Target, a DUF2622 domain-containing protein from Pseudomonadota: MANFTVRVELHNASSNDYENLHERMEAADFSRTITTTSGEVYHLPNAEYSYSGNKTIEYVRDLARDTAKRVKPNPAILVTKSDGTRRWSGLDED

Starting nanobody binder, numbered sequentially: DVQLQESGGGLVQAGGSLRLSCAASGSLSSFEAVGWWRQAPGKEREFVARIRPDGSTRLADSVKGRFTISIDSAENTLALQMNRLKPEDTAVYYCFALSDNTYWGQGTQVTVSS

In silico complex, binder last:
Amino acid sequence: MANFTVRVELHNASSNDYENLHERMEAADFSRTITTTSGEVYHLPNAEYSYSGNKTIEYVRDLARDTAKRVKPNPAILVTKSDGTRRWSGLDED
Amino acid sequence: DVQLQESGGGLVQAGGSLRLSCAASGSLSSFEAVGWWRQAPGKEREFVARIRPDGSTRLADSVKGRFTISIDSAENTLALQMNRLKPEDTAVYYCFALSDNTYWGQGTQVTVSS
């Protein structure tokens, strides 16, 4: 089981386009939140997502791209595979 | 066009249970995913749960272990079983269905009193 951080940028997009993006990404298993080992839930920065699964980074990249391009063409996608930990500051608790 | 109608909302005391239902004008199995979002006053709409035609589910971390999502294919209805309800579960709950478009129901109010 690996964790991936996914950043999506839509081009020429409205706030409604980003709402549509969030809906489709959540349905495709890209969460707008992260959960600590103690069960605390935090919201990721805007247009960032967490994906957990036993998948290759290329699979996760392609899934995010294919999901986002249903909203707008040519989305920018960056996927980073966690080396086991992530750290944050300033995230809103759920 | 797809029409979705929620039912089963209401007032319940904390610790109680409710079962929401969503009826669709078309076959629920024809969608990529169906599920539930909710919106509390003054907050943005948040994901609750989704189920795919193959039966795979995902629930938001805030409701895992308390909520269960299911499809009754014989009745063509989507259900959300909500147990151990908390006041923070108070919201309008929307049924959604995803294909080339996202379709939404009108919403049903769930109010959890302390």

All structures and outcomes described here were computed, and none was measured in an assay.

In design 1, p.Leu98Ile/p.Ser99Asn probably enhanced recognition of the target, according to the model. In the binder's CDR3, Leu98 had rested against target Arg24, whereas Ile98 reached both Arg24 and Ala27 on the same helix. Asn99 kept the backbone hydrogen bonds that serine had made to target Arg24 and Arg70. The branched isoleucine may have fitted the helix better, but neither substitution was tested alone. Both were carried forward.

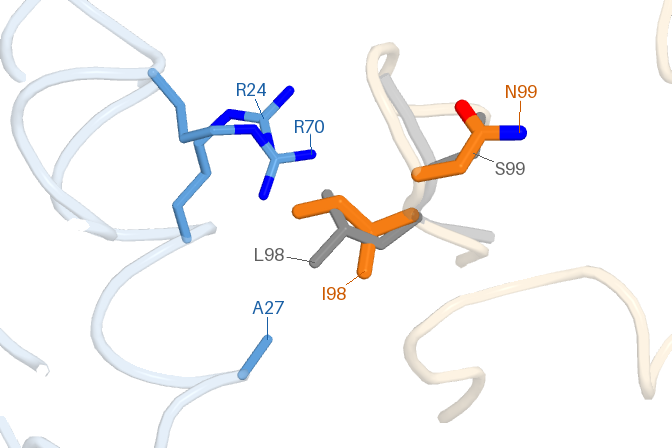
Substitutions p.Leu98Ile/p.Ser99Asn beside target Arg24, Ala27 and Arg70, with old side chains gray, new ones orange and target residues blue. Dashes in these pictures mark polar contacts in a single prediction; the description keeps to bonds found in a majority of the models.

After p.Arg58Lys, design 2 was predicted to hold the target more tightly than the best design so far. Arg58, in CDR2, had formed salt bridges with target Glu26 and Asp29 and a hydrogen bond to the Glu26 backbone. Lys58 gave up Asp29, kept the Glu26 interactions and added hydrogen bonds to the backbone of target Ala28 and Phe30. Its compact ammonium group may have suited the carbonyls exposed where the helix turned into a loop. Nearby, binder Arg50 settled against target Ala27, while binder Arg52 lost its hydrogen bond to that residue. Lys58 was retained.

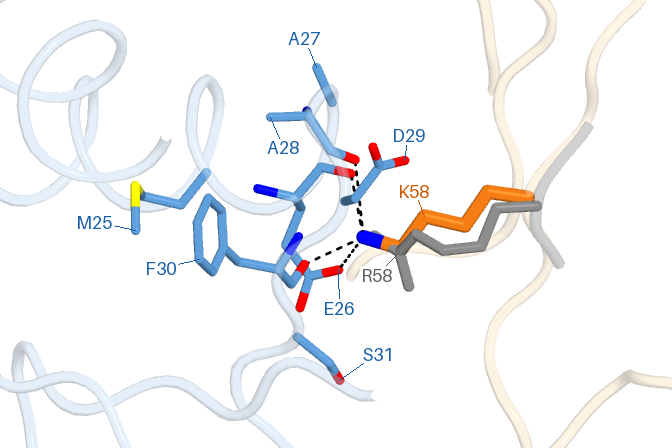
Substitution p.Arg58Lys with target Glu26, Ala28, Asp29 and Phe30.

With p.Asp100Glu, design 3 was expected to bind much as before. This CDR3 position kept its backbone hydrogen bond to target Arg24 but lost its salt bridge with target Arg70, suggesting that the charge pair contributed little. Asp100 stayed in place.

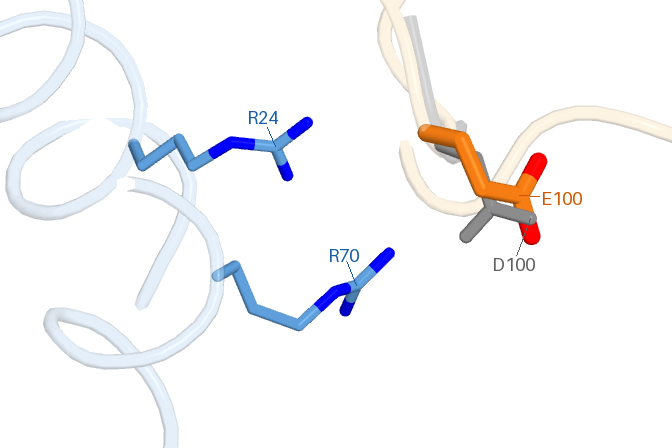
Substitution p.Asp100Glu with target Arg24 and Arg70.

Design 4 introduced p.Phe96Asn, and the computed effect was unfavorable for binding. The CDR3 phenylalanine had lain against target Ala27, whereas asparagine found no stable partner. Binder Lys58 also lost its hydrogen bond to target Ala28, and binder Ile98 its packing against target Arg24, although binder Arg52 regained its bond to Ala27. A polar amide may have been poorly suited to this nonpolar spot. The substitution was discarded.

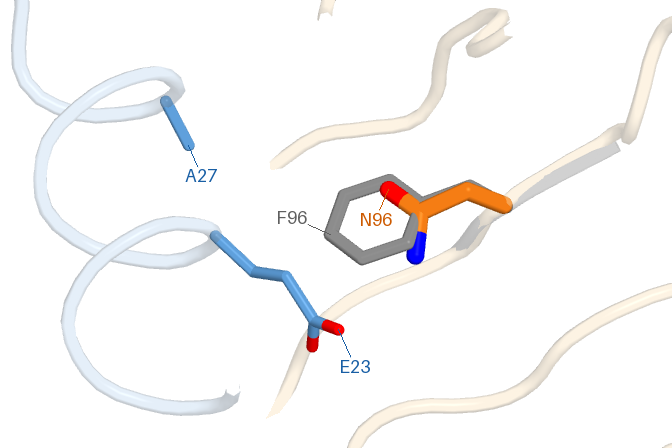
Substitution p.Phe96Asn with target Glu23 and Ala27.

In design 5, p.Arg50Glu yielded a far looser predicted binder and was not kept. Arg50, in CDR2, had packed against target Ala27, hydrogen-bonded to its backbone and paired with target Asp29. The variant could not be placed reliably on the target. Glutamate could not donate that hydrogen bond and would probably have been repelled by Asp29.

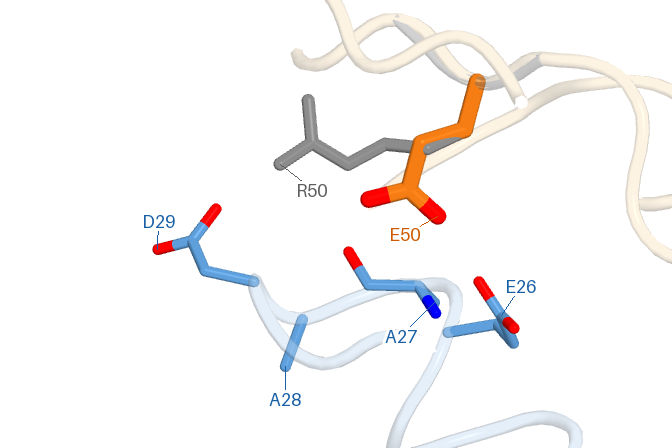
Substitution p.Arg50Glu, superimposed on the earlier design's pose, with target Ala27 and Asp29.

Per the model, p.Phe96Ala/p.Asp100Glu/p.Thr102Ile in design 6 probably improved recognition of the target. Within CDR3, Thr102 had only grazed target Glu23, whereas Ile102 packed against target Arg24. Ala96 lost the contact with target Ala27, and Glu100 the salt bridge with target Arg70. Packing also lapsed between binder Trp37 and target Glu26, and between binder Ile98 and Arg24. Nonpolar contact between Ile102 and the arginine's aliphatic stem may have outweighed these losses, and alanine may have been easier to accommodate at position 96 than asparagine, but neither effect was isolated. All three substitutions were carried forward.

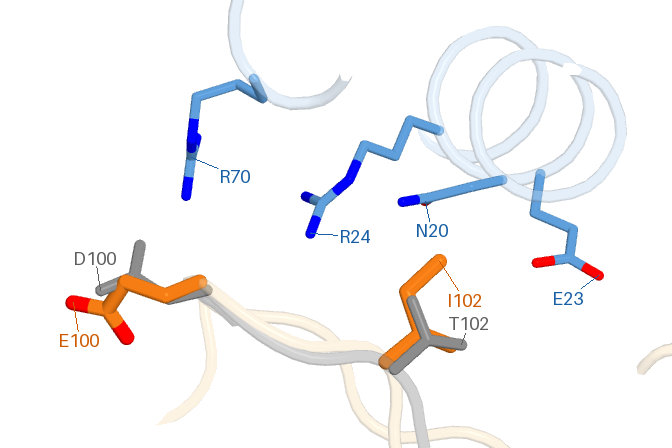
Substitutions p.Asp100Glu/p.Thr102Ile with target Glu23, Arg24 and Arg70.

After p.Arg50Glu/p.Lys58Arg, design 7 was modelled as holding the target far more loosely than the best design so far. The two CDR2 residues had together engaged the target from Glu26 to Phe30, and no dependable binding mode remained. Because Arg58 had been tolerated in the starting nanobody, the charge reversal at position 50, already damaging alone, was the likelier cause. Neither substitution was kept.

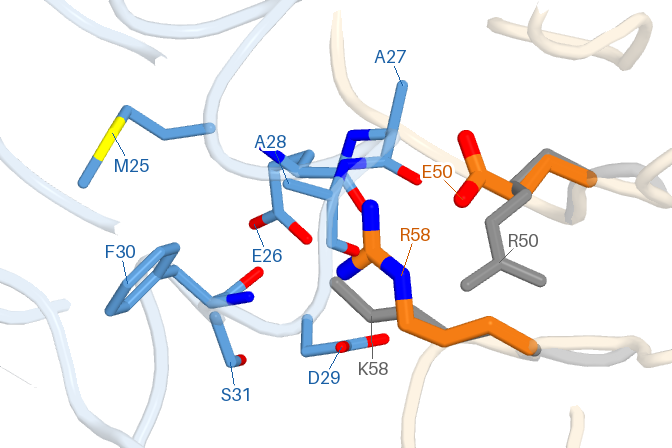
Substitutions p.Arg50Glu/p.Lys58Arg, superimposed on the earlier design's pose, with target Met25 to Ser31.

With p.Arg50Asn/p.Asn99Ser/p.Ile102Pro, design 8 was expected to bind much more loosely and was set aside. Its position on the target was uncertain. Asparagine lacked the reach and charge with which binder Arg50 had met target Asp29, and proline could have distorted CDR3 where Ile102 had touched target Arg24. Ser99 had previously supported the same backbone bonds as Asn99, making it a less likely cause.

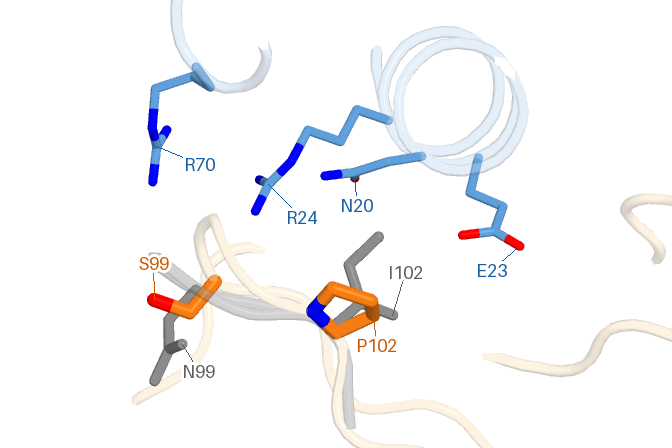
Substitutions p.Asn99Ser/p.Ile102Pro, superimposed on the earlier design's pose, with target Glu23, Arg24 and Arg70.

Design 9 carried p.Arg50Ile/p.Asn99Tyr/p.Ile102Trp, whose computed effect was strongly unfavorable for binding. No trustworthy complex emerged. Isoleucine could not replace the polar bonds from binder Arg50 to target Ala27 and Asp29, and the bulky aromatics in CDR3 might have crowded target Arg24 and Arg70. These effects could not be separated, and the design was dropped.

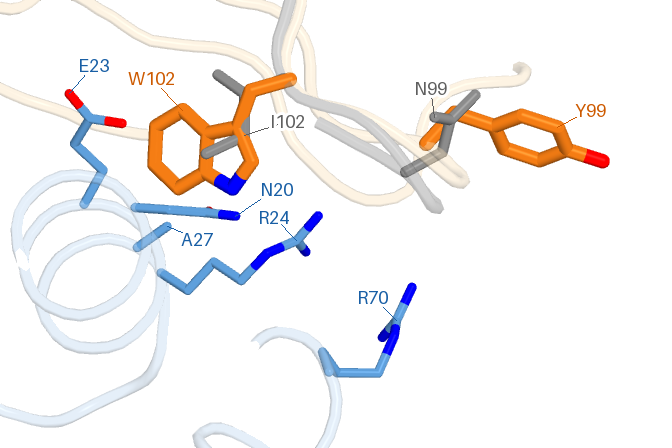
Substitutions p.Asn99Tyr/p.Ile102Trp, superimposed on the earlier design's pose, with target Glu23, Arg24 and Arg70.

In design 10, p.Arg50Pro/p.Arg52Leu gave a much weaker predicted binder, which was not retained. Both CDR2 arginines had formed salt bridges with target Asp29, and the variant had no well-defined placement. The nonpolar replacements presumably left that carboxylate without a partner, and proline may also have strained the binder's backbone.

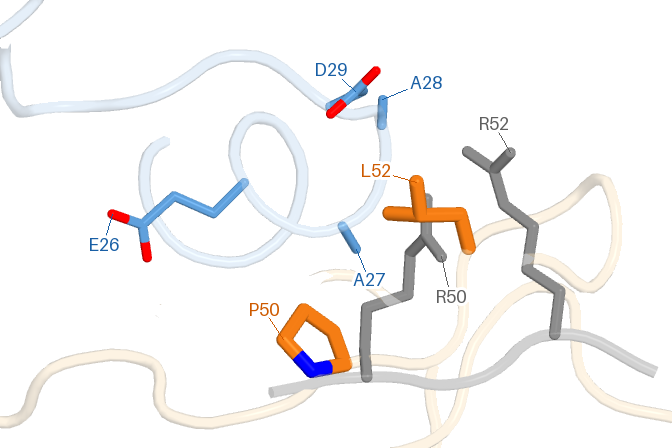
Substitutions p.Arg50Pro/p.Arg52Leu with target Ala27 and Asp29.

According to the model, p.Glu100Asp in design 11 probably left recognition of the target intact. Aspartate restored the salt bridge with target Arg70 and preserved the backbone hydrogen bond to target Arg24. As in design 3, the bridge made little difference, perhaps because pairing the charges barely repaid the cost of removing their water. Glu100 remained.

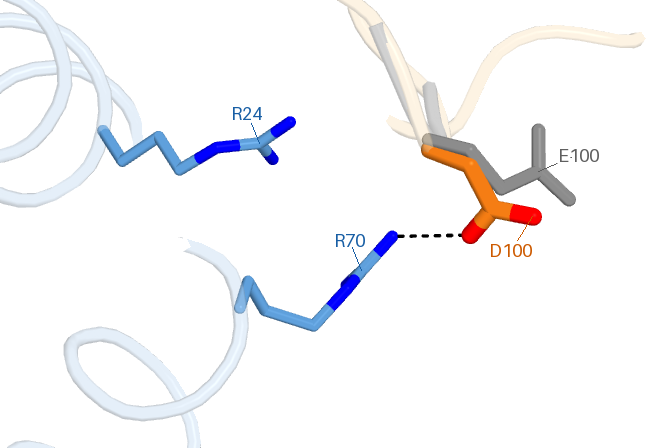
Substitution p.Glu100Asp with target Arg24 and Arg70.

After p.Lys58Arg/p.Asn99Ser/p.Glu100Asp, design 12 was predicted to hold the target about as tightly as the best design so far, which it did not replace. Binder Arg58 exchanged the hydrogen bonds to target Ala28 and Phe30 for a salt bridge and packing with target Asp29. In CDR3, Ser99 kept the backbone bonds and Asp100 again paired with target Arg70. The advantage of lysine in design 2 therefore seemed to depend on the surrounding sequence, in a way the contacts did not explain.

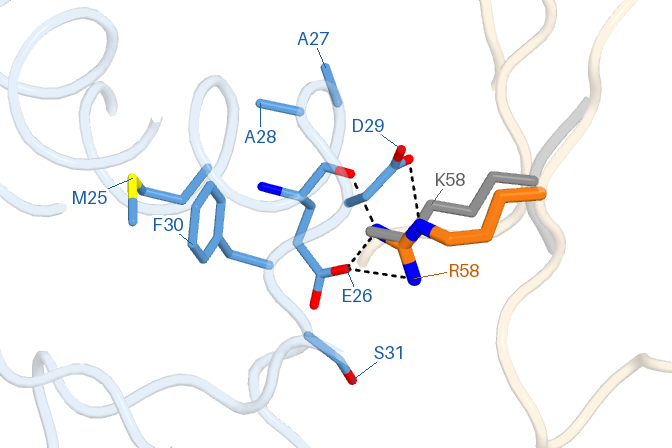
Substitution p.Lys58Arg with target Glu26, Ala28, Asp29 and Phe30.

With p.Lys58Gly, design 13 was expected to bind far more loosely and was discarded. Glycine merely brushed target Asp29, forfeiting the salt bridge with target Glu26 and the hydrogen bonds to the backbone of Glu26, Ala28 and Phe30. A new hydrogen bond from binder Trp37 to Glu26 apparently could not make up for the missing long, positive side chain.

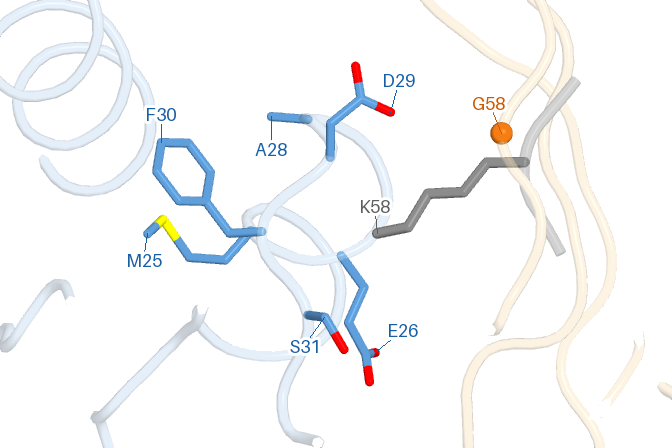
Substitution p.Lys58Gly with target Glu26, Ala28, Asp29 and Phe30.

Design 14 introduced p.Ile98Thr, and the modelled effect was highly unfavorable for binding. In the best design so far, Ile98 made only marginal contact with target Arg24 and Ala27, yet the threonine variant could not be positioned with confidence. Direct contacts did not account for so large an effect. The nonpolar side chain may instead have supported the shape of CDR3. Ile98 was kept.

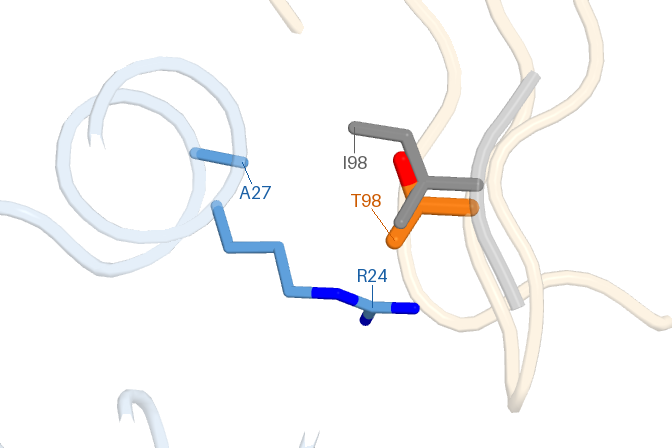
Substitution p.Ile98Thr with target Arg24 and Ala27.

In design 15, p.Arg50Tyr/p.Arg52Asp/p.Asn101Tyr yielded a far looser predicted binder and was not adopted. The arrangement of the complex was unresolved. CDR2 lost the positive charges that had paired with target Asp29 and gained an aspartate likely to repel it. Asn101, in CDR3, had scarcely reached target Arg24, and the contribution of its replacement was unknown.

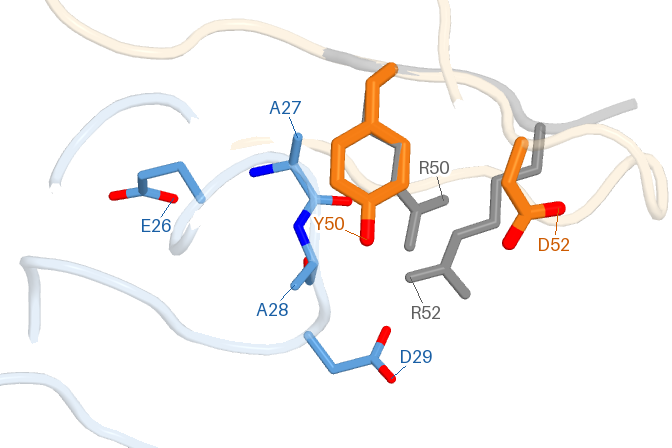
Substitutions p.Arg50Tyr/p.Arg52Asp, superimposed on the earlier design's pose, with target Ala27 and Asp29.

Per the model, p.Glu32Asp/p.Arg50Ser/p.Ile102Met in design 16 probably impaired recognition of the target severely. No reliable binding geometry was found. Serine was presumably too short to stand in for binder Arg50 at target Ala27 and Asp29, and it carried no charge. Shortening Glu32 in CDR1 might also have weakened its salt bridge with target Arg70, and flexible methionine might have fitted target Arg24 less well than isoleucine. None of the substitutions was kept.

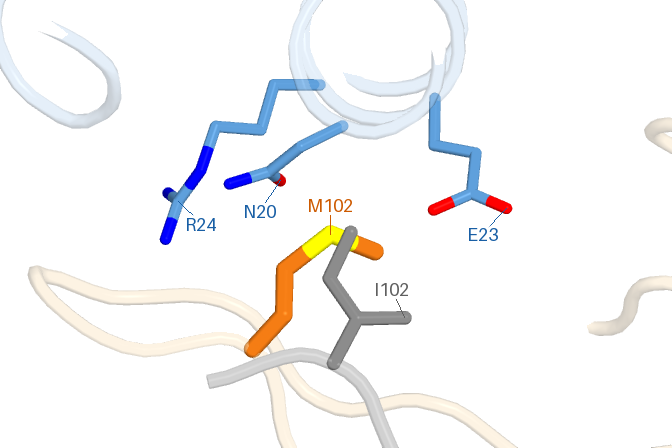
Substitution p.Ile102Met with target Asn20, Glu23 and Arg24.

After p.Lys58Ser, design 17 was predicted to hold the target more loosely than the best design so far and was dropped. Like glycine, serine only skimmed target Asp29 and lost the bonds to target Glu26, Ala28 and Phe30, while binder Trp37 gained a hydrogen bond to Glu26. This again suggested a need for length and positive charge. The contacts did not show why the penalty was smaller than with glycine.

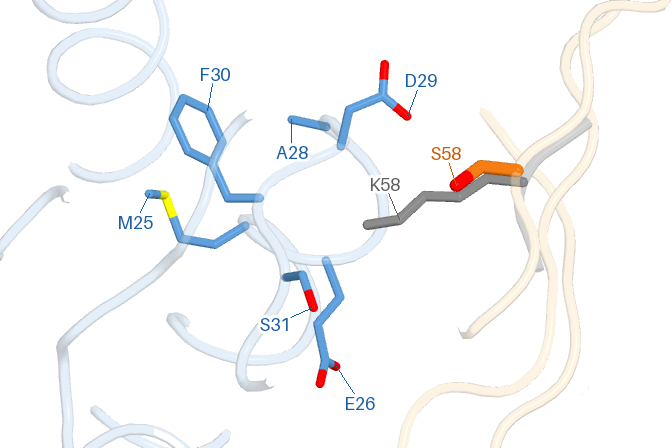
Substitution p.Lys58Ser with target Glu26, Ala28, Asp29 and Phe30.

Design 6 was the best overall, with a confidently modelled interface and far better predicted binding than the starting nanobody. It had accumulated p.Arg58Lys/p.Phe96Ala/p.Leu98Ile/p.Ser99Asn/p.Asp100Glu/p.Thr102Ile.

Final sequence: DVQLQESGGGLVQAGGSLRLSCAASGSLSSFEAVGWWRQAPGKEREFVARIRPDGSTKLADSVKGRFTISIDSAENTLALQMNRLKPEDTAVYYCAAINENIYWGQGTQVTVSS

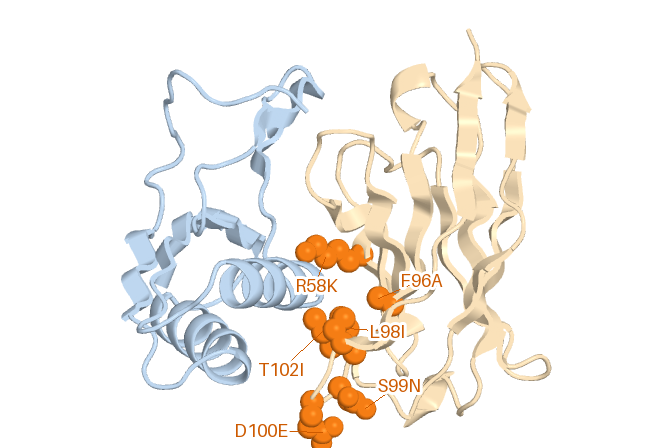
The whole final complex, with the target pale blue, the binder pale orange and side chains that differ from the start as orange spheres.

Overall, the predictions favored long, positive CDR2 side chains facing the acidic helix end and loop from target Glu26 to Phe30. Binder Arg50 and Arg52 paired with Asp29, and position 58 paired with Glu26, with lysine matching or surpassing arginine. Every design lacking Arg50 fared far worse, although only glutamate was tested there alone, and Arg52 was never changed separately.

Along the target helix, the favored design offered nonpolar side chains: framework Trp37, Phe47 and Trp104 covered target Glu23, Glu26 and Ala27, while Ile102 met target Arg24 with Ile98 nearby. Binder positions 99 and 100 bonded through their backbones and accepted serine or asparagine, and aspartate or glutamate, respectively. Binder Glu32, Glu44 and Arg45 formed salt bridges with target Arg70, Arg32 and Glu23, respectively, whose individual value was untested. The predictions argued against acidic or neutral replacements for Arg50, small residues at position 58, and polar residues such as asparagine at position 96 or threonine at position 98.